A tryptophan marks one edge of a largely helical site on the target, a rosid pentatricopeptide repeat-containing protein (At4g38010-like).

Target sequence: MFVRDVVSWTIMIAGLGQSNHPKESLELFSKILTLGISPDGIIVTTVLSACASLGTLGFGTRVHEYIDQRGIKWDIHIGTAIVDMYAKCGCIEMALQIFNNMPQRNTFTWNALLCGLALHGIVQEALKFFDVMIISDVKPKEY

Starting minibinder: SDEENQKELDRRVLEFMRAILEARFNRDYKRLMELYREFIRFLRKIKRKFRSKKMKRLIDEMISKLQILYKLAERKYKEQEAEKRNQ

Predicted complex (target, then binder):
């Protein structure tokens, strides 16, 4: 095998994502990390999507932490993928927290939150949304 | 039936949540107050159509939290208007 750079791995993982092979995407990501190869934005967004599809919150949280620890530049695609992962895994509190801190309005991010509501019980998830909103909004005005 | 009412509830909650999230992102507190008020009105109306006591309790909890959110949006609106006068 002559796959030694991030571009080759990106093509392979993107192909697995397009072929709906989420488990294989996670396995390949783990291999990339053990080889010391730094994943790019396409790799991390594909892996986050796989976590969302599988409902693997633990793995997805670790990918999110990896992105922050390695200083991988957040763009709208990475932010949306992180929101989507948390929302589909039922962690709406984190999804909304990340959504609120994104610098730009994102229709894909709105849809990810709404899909999370639909997947996990719209009324129950809306109640969680309200709790997060109340906590955020209680903060007094700052000088 | 409760099944039909559940579908209507789900549809309307999603519509309201989309509008609320957009208004919050834009810091449009006047729009938020309108949305919370309309959401509460809808919830009160559809609550009467449900037979399930569990569903009625969940709707009441939604209403209670939306009333809190309305008051918080009202406070933020007043703060926003006060800042405009100081410019």
């Amino acid at each position: 095998m002559f796959v030694r750079d991030v571009v080759s791995w990106t093509i392979m993982i993107a192909g697995l994502g397009q072929s709906n092979h989420p488990k294989e995407s996670l396995e390949l990501f783990s291999k990339i990390l053990t080889l010391g190869i730094s994943p790019d934005g396409i790799i991390v967004t594909t892996v986050l999507s796989a976590c969302a599809s599988l409902g693997t919150l633990g793995f997805g949280t670790r990918v999110h932490e990896y992105i922050d620890q390695r200083g991988i530049k957040w763009d709208i695609h990475i932010g949306t993928a992180i929101v989507d992962m948390y929302a589909k895994c039922g962690c709406i509190e984190m999804a909304l927290q990340i959504f609120n801190n994104m610098p730009q309005r994102n229709t894909f991010t709105w849809n990810a939150l709404l899909c999370g509501l639909a997947l996990h019980g719209i009324v129950q998830e809306a109640l969680k949304f309200f709790d997060v909103m109340i906590i955020s909004d209680v903060k007094p005005k700052e000088y | 039936s409760d099944e039909e009412n559940q579908k209507e509830l789900d549809r309307r909650v999603l519509e309201f949540m989309r509008a609320i999230l957009e208004a919050r992102f834009n810091r449009d507190y006047k729009r938020l107050m309108e949305l919370y008020r309309e959401f509460i009105r809808f919830l009160r109306k559809i609550k009467r159509k449900f037979r399930s006591k569990k569903m009625k309790r969940l709707i009441d909890e939604m209403i209670s939290k939306l009333q809190i959110l309305y008051k918080l949006a009202e406070r933020k609106y007043k703060e926003q208007e006060a800042e405009k006068r100081n410019q």

The binder has 87 residues, so every higher number below, such as Trp110, belongs to the target. All structures are computed, and each verdict reflects a predicted interface, with no affinity measured. Each design mutates the template, meaning the best binder so far, and is compared with it.

## Design 1

What does Glu22Tyr + Lys65Ile + Leu72Met do? It ranks far worse, with no reliable binding mode. In the template, Lys65 on binder helix 3 lies along Leu127, Phe130 and Ile134 and forms a salt bridge with Asp131. Isoleucine cannot supply that charge, though the other mutations may also contribute.

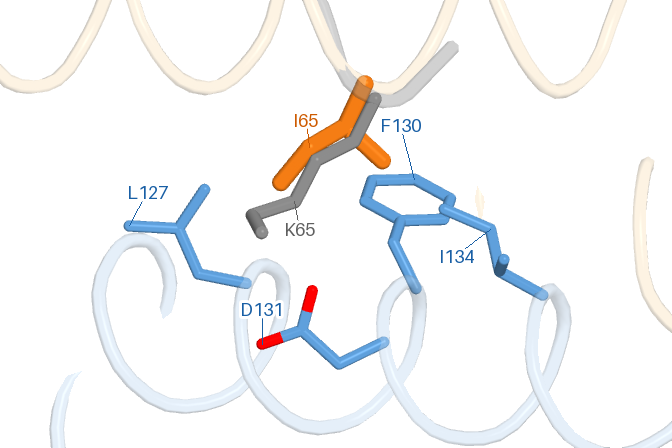
Lys65Ile beside Leu127, Phe130, Asp131 and Ile134, with the old side chain gray, the new one orange and target residues blue. Each close-up shows one of several predicted models, with close polar atoms joined by dashes; the text counts only contacts that most of the models share.

## Design 2

How does Met62Phe + Leu66Gln + Arg75Ala fare? It is expected to be a weaker binder. Phe62 adds contact with Ala126, but Gln66 sets a polar group against Phe130, probably a poor match. Ala75 gives up arginine's hydrogen bonds to the target backbone.

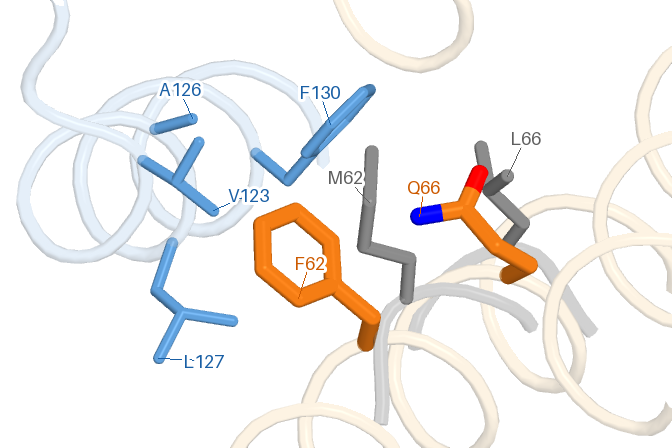
Met62Phe and Leu66Gln near Val123, Ala126, Leu127 and Phe130.

## Design 3

What follows from Arg18Gln + Arg24Gln + Phe39Tyr? The design ranks worse. Gln18 gains a hydrogen bond to Trp110, but Gln24 loses the salt bridge to Asp137 and only grazes Met133, while Tyr39 leaves Phe130. These losses seem to outweigh the gain.

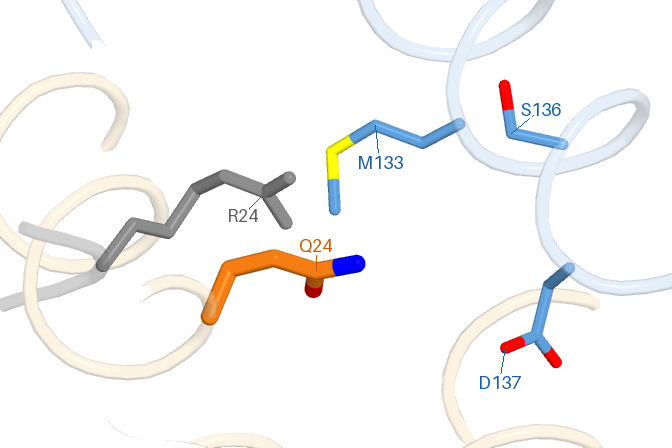
Arg24Gln near Met133, Ser136 and Asp137.

## Design 4

Where does Phe25Asn + Lys45Arg + Arg75Lys land? It ranks about level, so the template stays. Asn25 still touches Trp110 and trades packing against Arg105 for a hydrogen bond. Position 45 remains off the interface, and Lys75 drops the backbone bonds, which suggests they are dispensable.

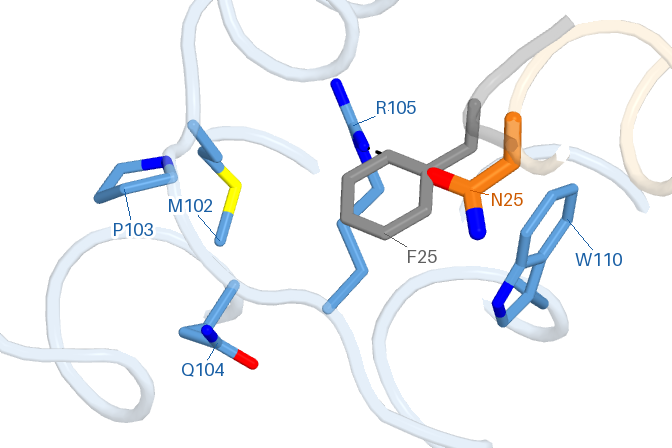
Phe25Asn near Arg105 and Trp110.

## Design 5

What comes of Asp10Glu + Leu14Phe + Leu58Ile? It is expected to be a stronger binder and becomes the template. On helix 1, the longer Glu10 reaches Val123 as well as Ile122. Phe14 covers Leu114 and Ala118, where the small alanine plausibly leaves room for a ring. Binder residues Met17 and Leu21 also gain Leu114, while Ile58 touches the target only lightly. No single mutation can be credited.

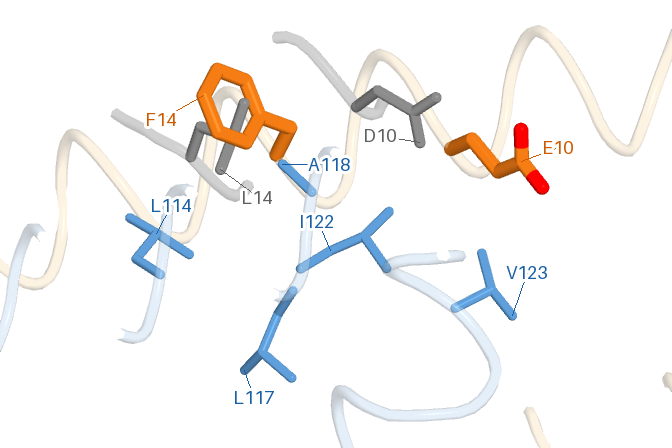
Leu14Phe and Asp10Glu near Leu114, Ala118, Ile122 and Val123.

## Design 6

How does Met17Ile + Phe25Gln + Ile58Leu compare? It ranks worse. The branched Ile17 keeps Ala126 and Phe129 but loses methionine's contacts with Leu114, Ile122 and Phe130. Gln25 comes away from Thr107 and Trp110. Either change could be the cost.

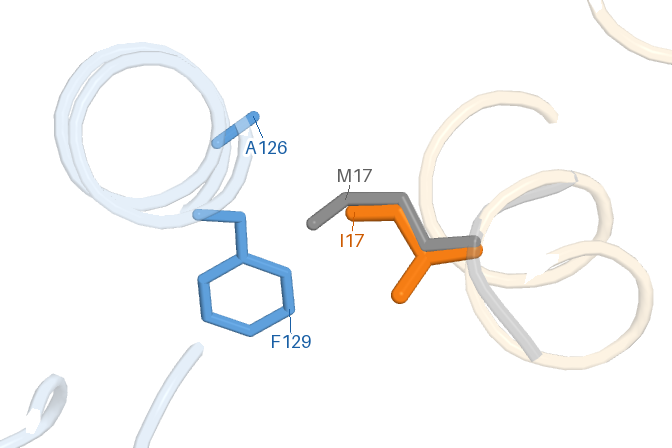
Met17Ile near Ala126 and Phe129, with the old binder laid onto the new pose.

## Design 7

What about Leu9Ile + Arg18Ala + Leu72Phe? A weaker binder is expected. Ile9 holds on to Val123, but Ala18 scarcely reaches Leu114. Phe72 retains only Val138, losing Ile134 and Asp137, so a ring may fit poorly there.

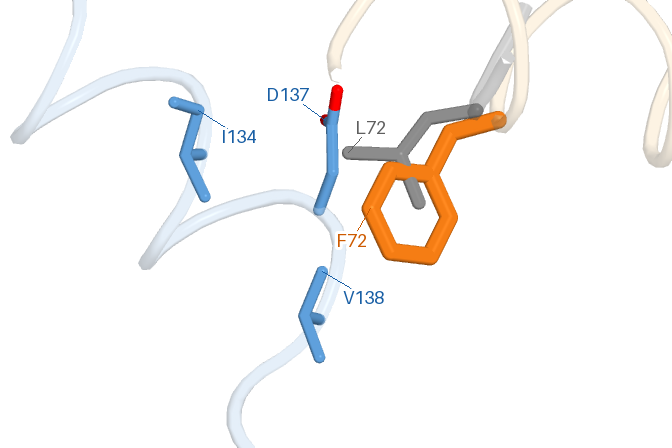
Leu72Phe near Ile134, Asp137 and Val138.

## Design 8

What happens with Glu10Val + Phe14Leu + Phe39Lys? The design ranks far worse, and its placement is uncertain. Leu14 was tolerated in the starting binder, so suspicion falls more on the others. Lys39 in particular puts a charge where a ring from helix 2 met Phe130.

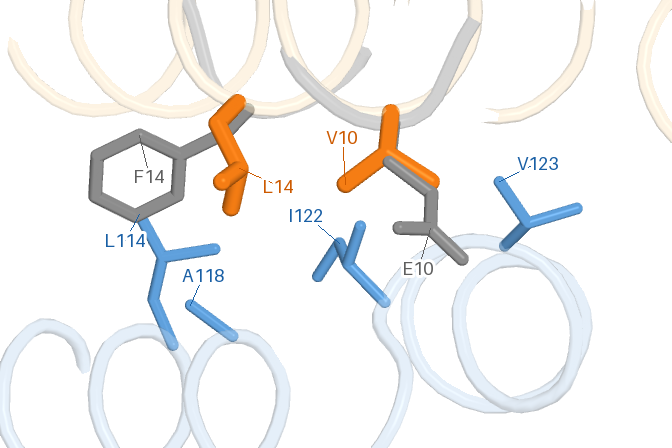
Glu10Val and Phe14Leu near Leu114, Ala118, Ile122 and Val123, with the variant laid onto the template's pose.

## Design 9

How does Leu21Tyr + Arg24Met + Leu72Glu turn out? It is expected to be a much weaker binder, with no dependable pose. Met24 cannot pair with Asp137, and Glu72 brings a like charge near that aspartate. Tyrosine may also crowd the space leucine filled among Trp110, Leu114 and Phe129.

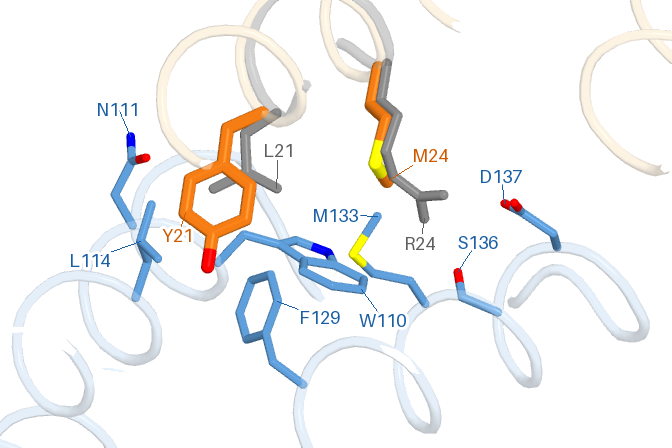
Leu21Tyr and Arg24Met near Trp110, Leu114, Phe129 and Asp137, with the variant laid onto the template's pose.

## Design 10

What is the effect of Val13Leu + Met17Asn + Leu21Tyr? It ranks far worse. Leu13 adds Val123, but Asn17 keeps only Phe129, and Tyr21 only Trp110. Both bring polar groups to a hydrophobic patch, which probably cannot satisfy them.

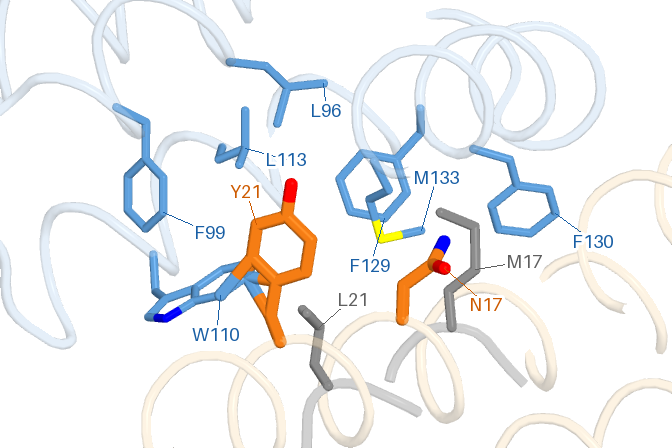
Leu21Tyr and Met17Asn near Trp110, Phe129, Phe130 and Met133.

## Design 11

Where does Phe14Pro + Leu69Phe + Lys76Arg rank? It ranks far worse than the template. Phe69 keeps leucine's partners and Arg76 gains a hydrogen bond to the backbone of Asp137, but Pro14 nearly loses Leu114 and Ala118. Lacking a backbone NH, proline may also distort helix 1.

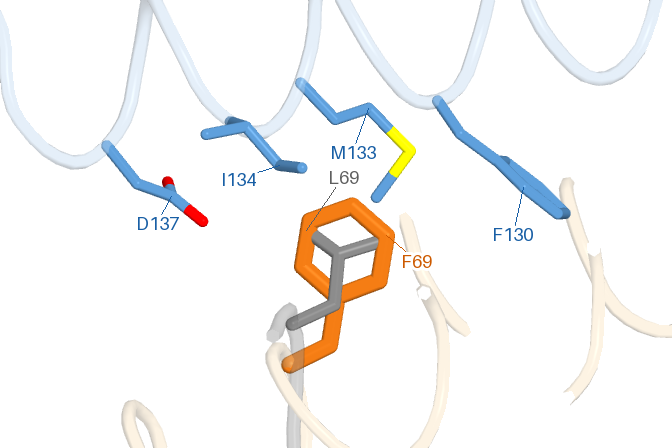
Leu69Phe near Phe130, Met133, Ile134 and Asp137.

## Design 12

What does Phe14Val + Leu21Met + Ile58Asn bring? It is expected to be a weaker binder. Asn58 touches Val123, but the short Val14 loses Ala118, and Met21 trades Leu114 for Leu113. The binder's Met17 also leaves Leu114, so poorer coverage of that leucine is a plausible cause.

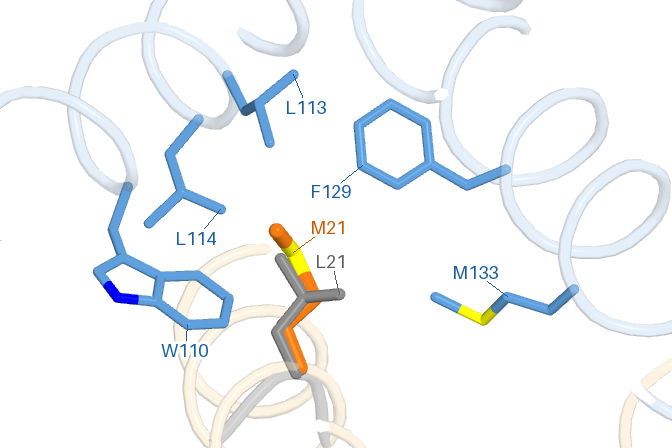
Leu21Met near Trp110, Leu113, Leu114 and Phe129, with the old binder laid onto the new pose.

## Design 13

How does Leu21Phe + Leu66Tyr + Leu69Met do? This design ranks far worse and cannot be placed with confidence. Leu21 sat against Trp110, while Leu66 and Leu69 met Phe130. The replacements are bulkier or longer and may overfill the interface.

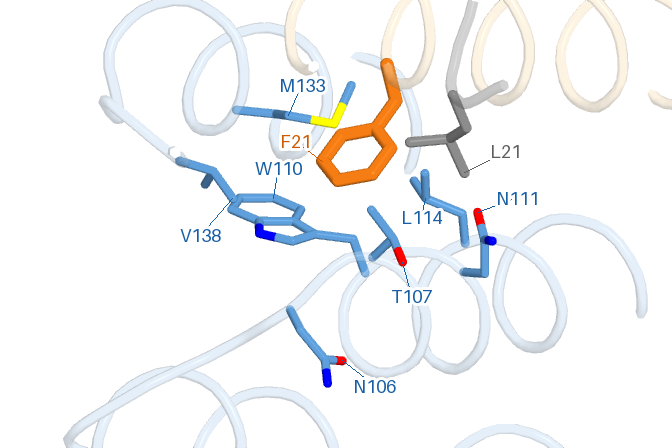
Leu21Phe near Trp110, Leu114 and Met133.

## Design 14

What results from Leu9Trp + Met62Phe + Lys65Tyr? A much weaker binder is expected, and no trustworthy pose emerges. Large rings replace side chains that met Val123, Leu127 and Phe130, and Tyr65 cannot form the Asp131 salt bridge. Crowding and lost charge could both matter.

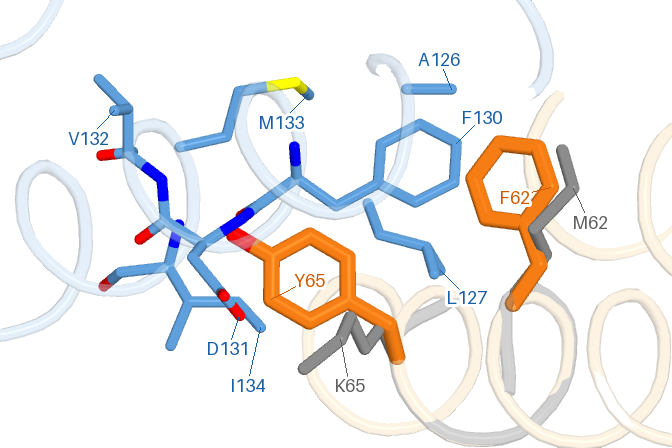
Lys65Tyr and Met62Phe near Leu127, Phe130 and Asp131, with the variant laid onto the template's pose.

## Design 15

What does Arg24Lys + Lys65Gln + Leu72Gln change? The design ranks far worse, with its binding mode unresolved. Lys24 stays positive but has less reach toward Asp137, and Gln72 replaces a hydrophobic neighbor of Ile134. Neutral Gln65 again deprives Asp131 of its countercharge.

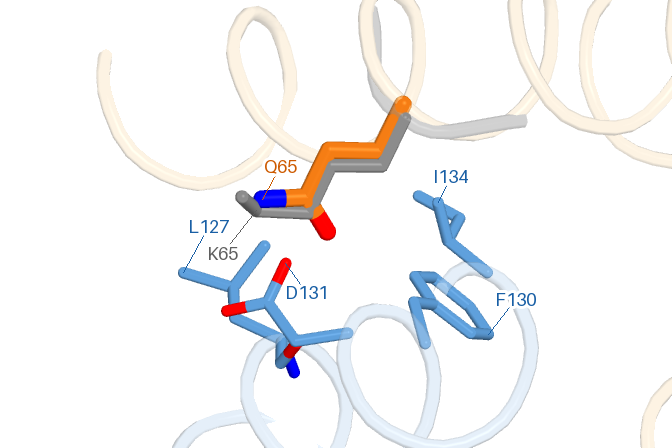
Lys65Gln near Leu127, Phe130, Asp131 and Ile134, with the variant laid onto the template's pose.

## Design 16

How does Met17Ala + Lys56Arg + Arg75His rank? It ranks better and becomes the template. Ala17 keeps only Leu114, giving up Ile122, Ala126, Phe129 and Phe130, while positions 56 and 75 have no stable target contact before or after. The contacts do not explain the gain, though a small, helix-favoring alanine might let the binder settle more comfortably.

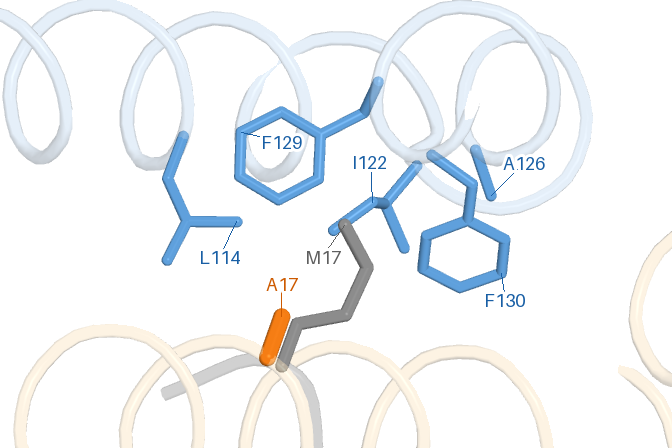
Met17Ala near Leu114, Ile122, Ala126, Phe129 and Phe130.

## Design 17

What follows from Glu10Leu + Met62Leu + Leu72Asn? A stronger binder is expected, and the mutations carry forward. Leu10 only brushes the target, and Leu62 keeps Leu127 and Phe130 while releasing Val123. Asn72 exchanges packing against Ile134 and Val138 for a hydrogen bond to Asp137, and the binder's Ile58 settles against Gln124 and Leu127. The new bond may help, but its effect is not isolated.

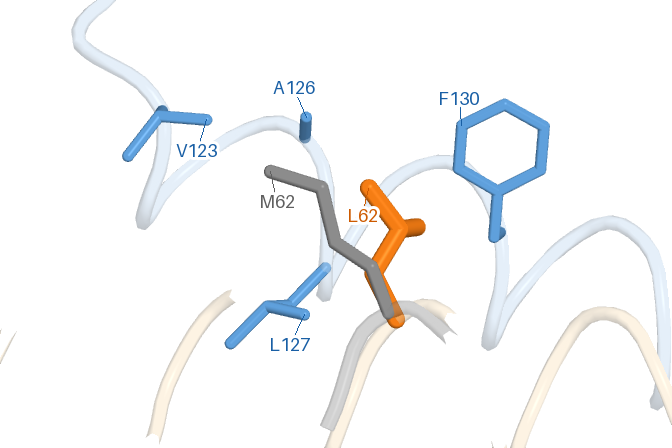
Met62Leu near Val123, Ala126, Leu127 and Phe130.

## Design 18

Where does Ala17Ile + Phe25Gln + Arg56Lys come out? It ranks far worse. Ile17 adds Phe129 and Phe130, so more contact is no guarantee, while Gln25 loosens from Thr107. Design 6 also combined Ile17 with Gln25, leaving their effects inseparable.

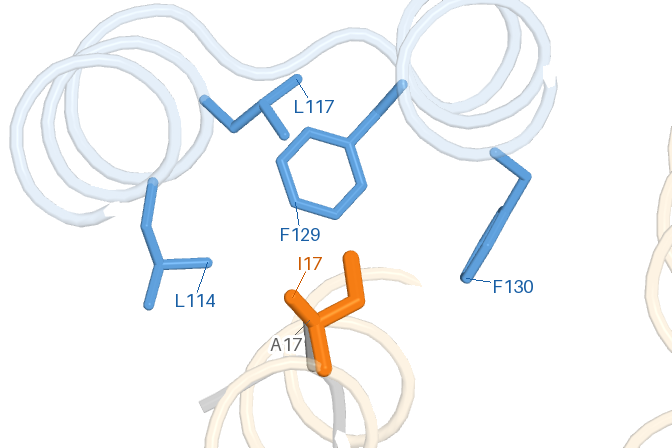
Ala17Ile near Leu114, Phe129 and Phe130.

## Design 19

What does Ile20Val + Lys65Glu + Ile68Gln do? It is expected to be a far weaker binder, without a credible pose. Glu65 would face Asp131 with a like charge. Val20 shortens the side chain that met Met133, and Gln68 puts a polar group by Ile134.

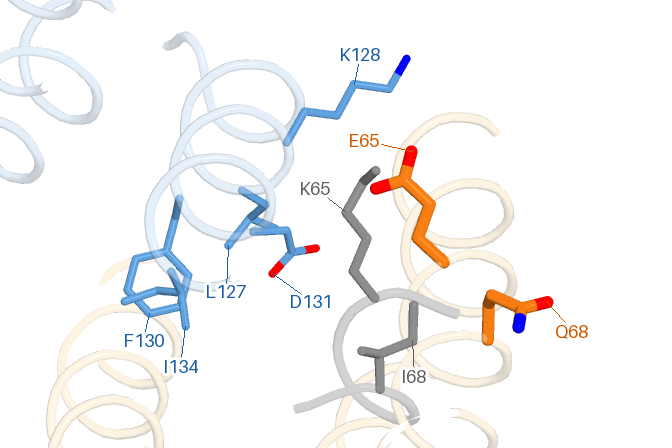
Lys65Glu and Ile68Gln near Leu127, Phe130, Asp131 and Ile134, with the variant laid onto the template's pose.

## The overall result

Design 17 is the best. It ranks far better than the starting binder and has a confidently predicted interface.

Final sequence: SDEENQKELLRRVFEFARAILEARFNRDYKRLMELYREFIRFLRKIKRKFRSKKMRRIIDELISKLQILYKNAEHKYKEQEAEKRNQ

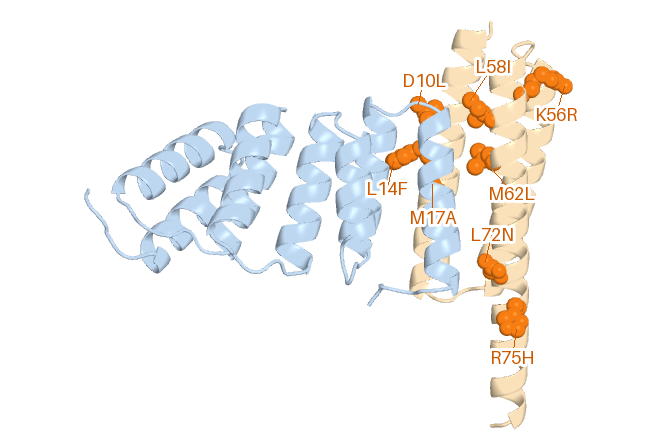
The final complex, with the target pale blue, the binder pale orange and side chains that differ from the start as orange spheres.

## What the target wants

The predictions favor hydrophobic packing with polar partners for the target's aspartates, though mutations always came in groups and each preference is an inference.

On binder helix 1, they favor Phe14 over Leu114 and Ala118, a small Ala17, and Leu21 among Trp110, Leu114, Phe129 and Met133. Phe39, Leu62 and Leu66 gather around Phe130, while Ile68 and Leu69 cover Ile134.

Lys65 pairs with Asp131, and every design replacing it loses a reliable pose. Arg24 pairs with Asp137, and every design replacing it ranks worse. Asn72 offers that same aspartate a hydrogen bond.

The predictions disfavor acidic side chains facing these aspartates, aromatic rings at 21 or 62, proline at 14, and polar replacements around Phe130.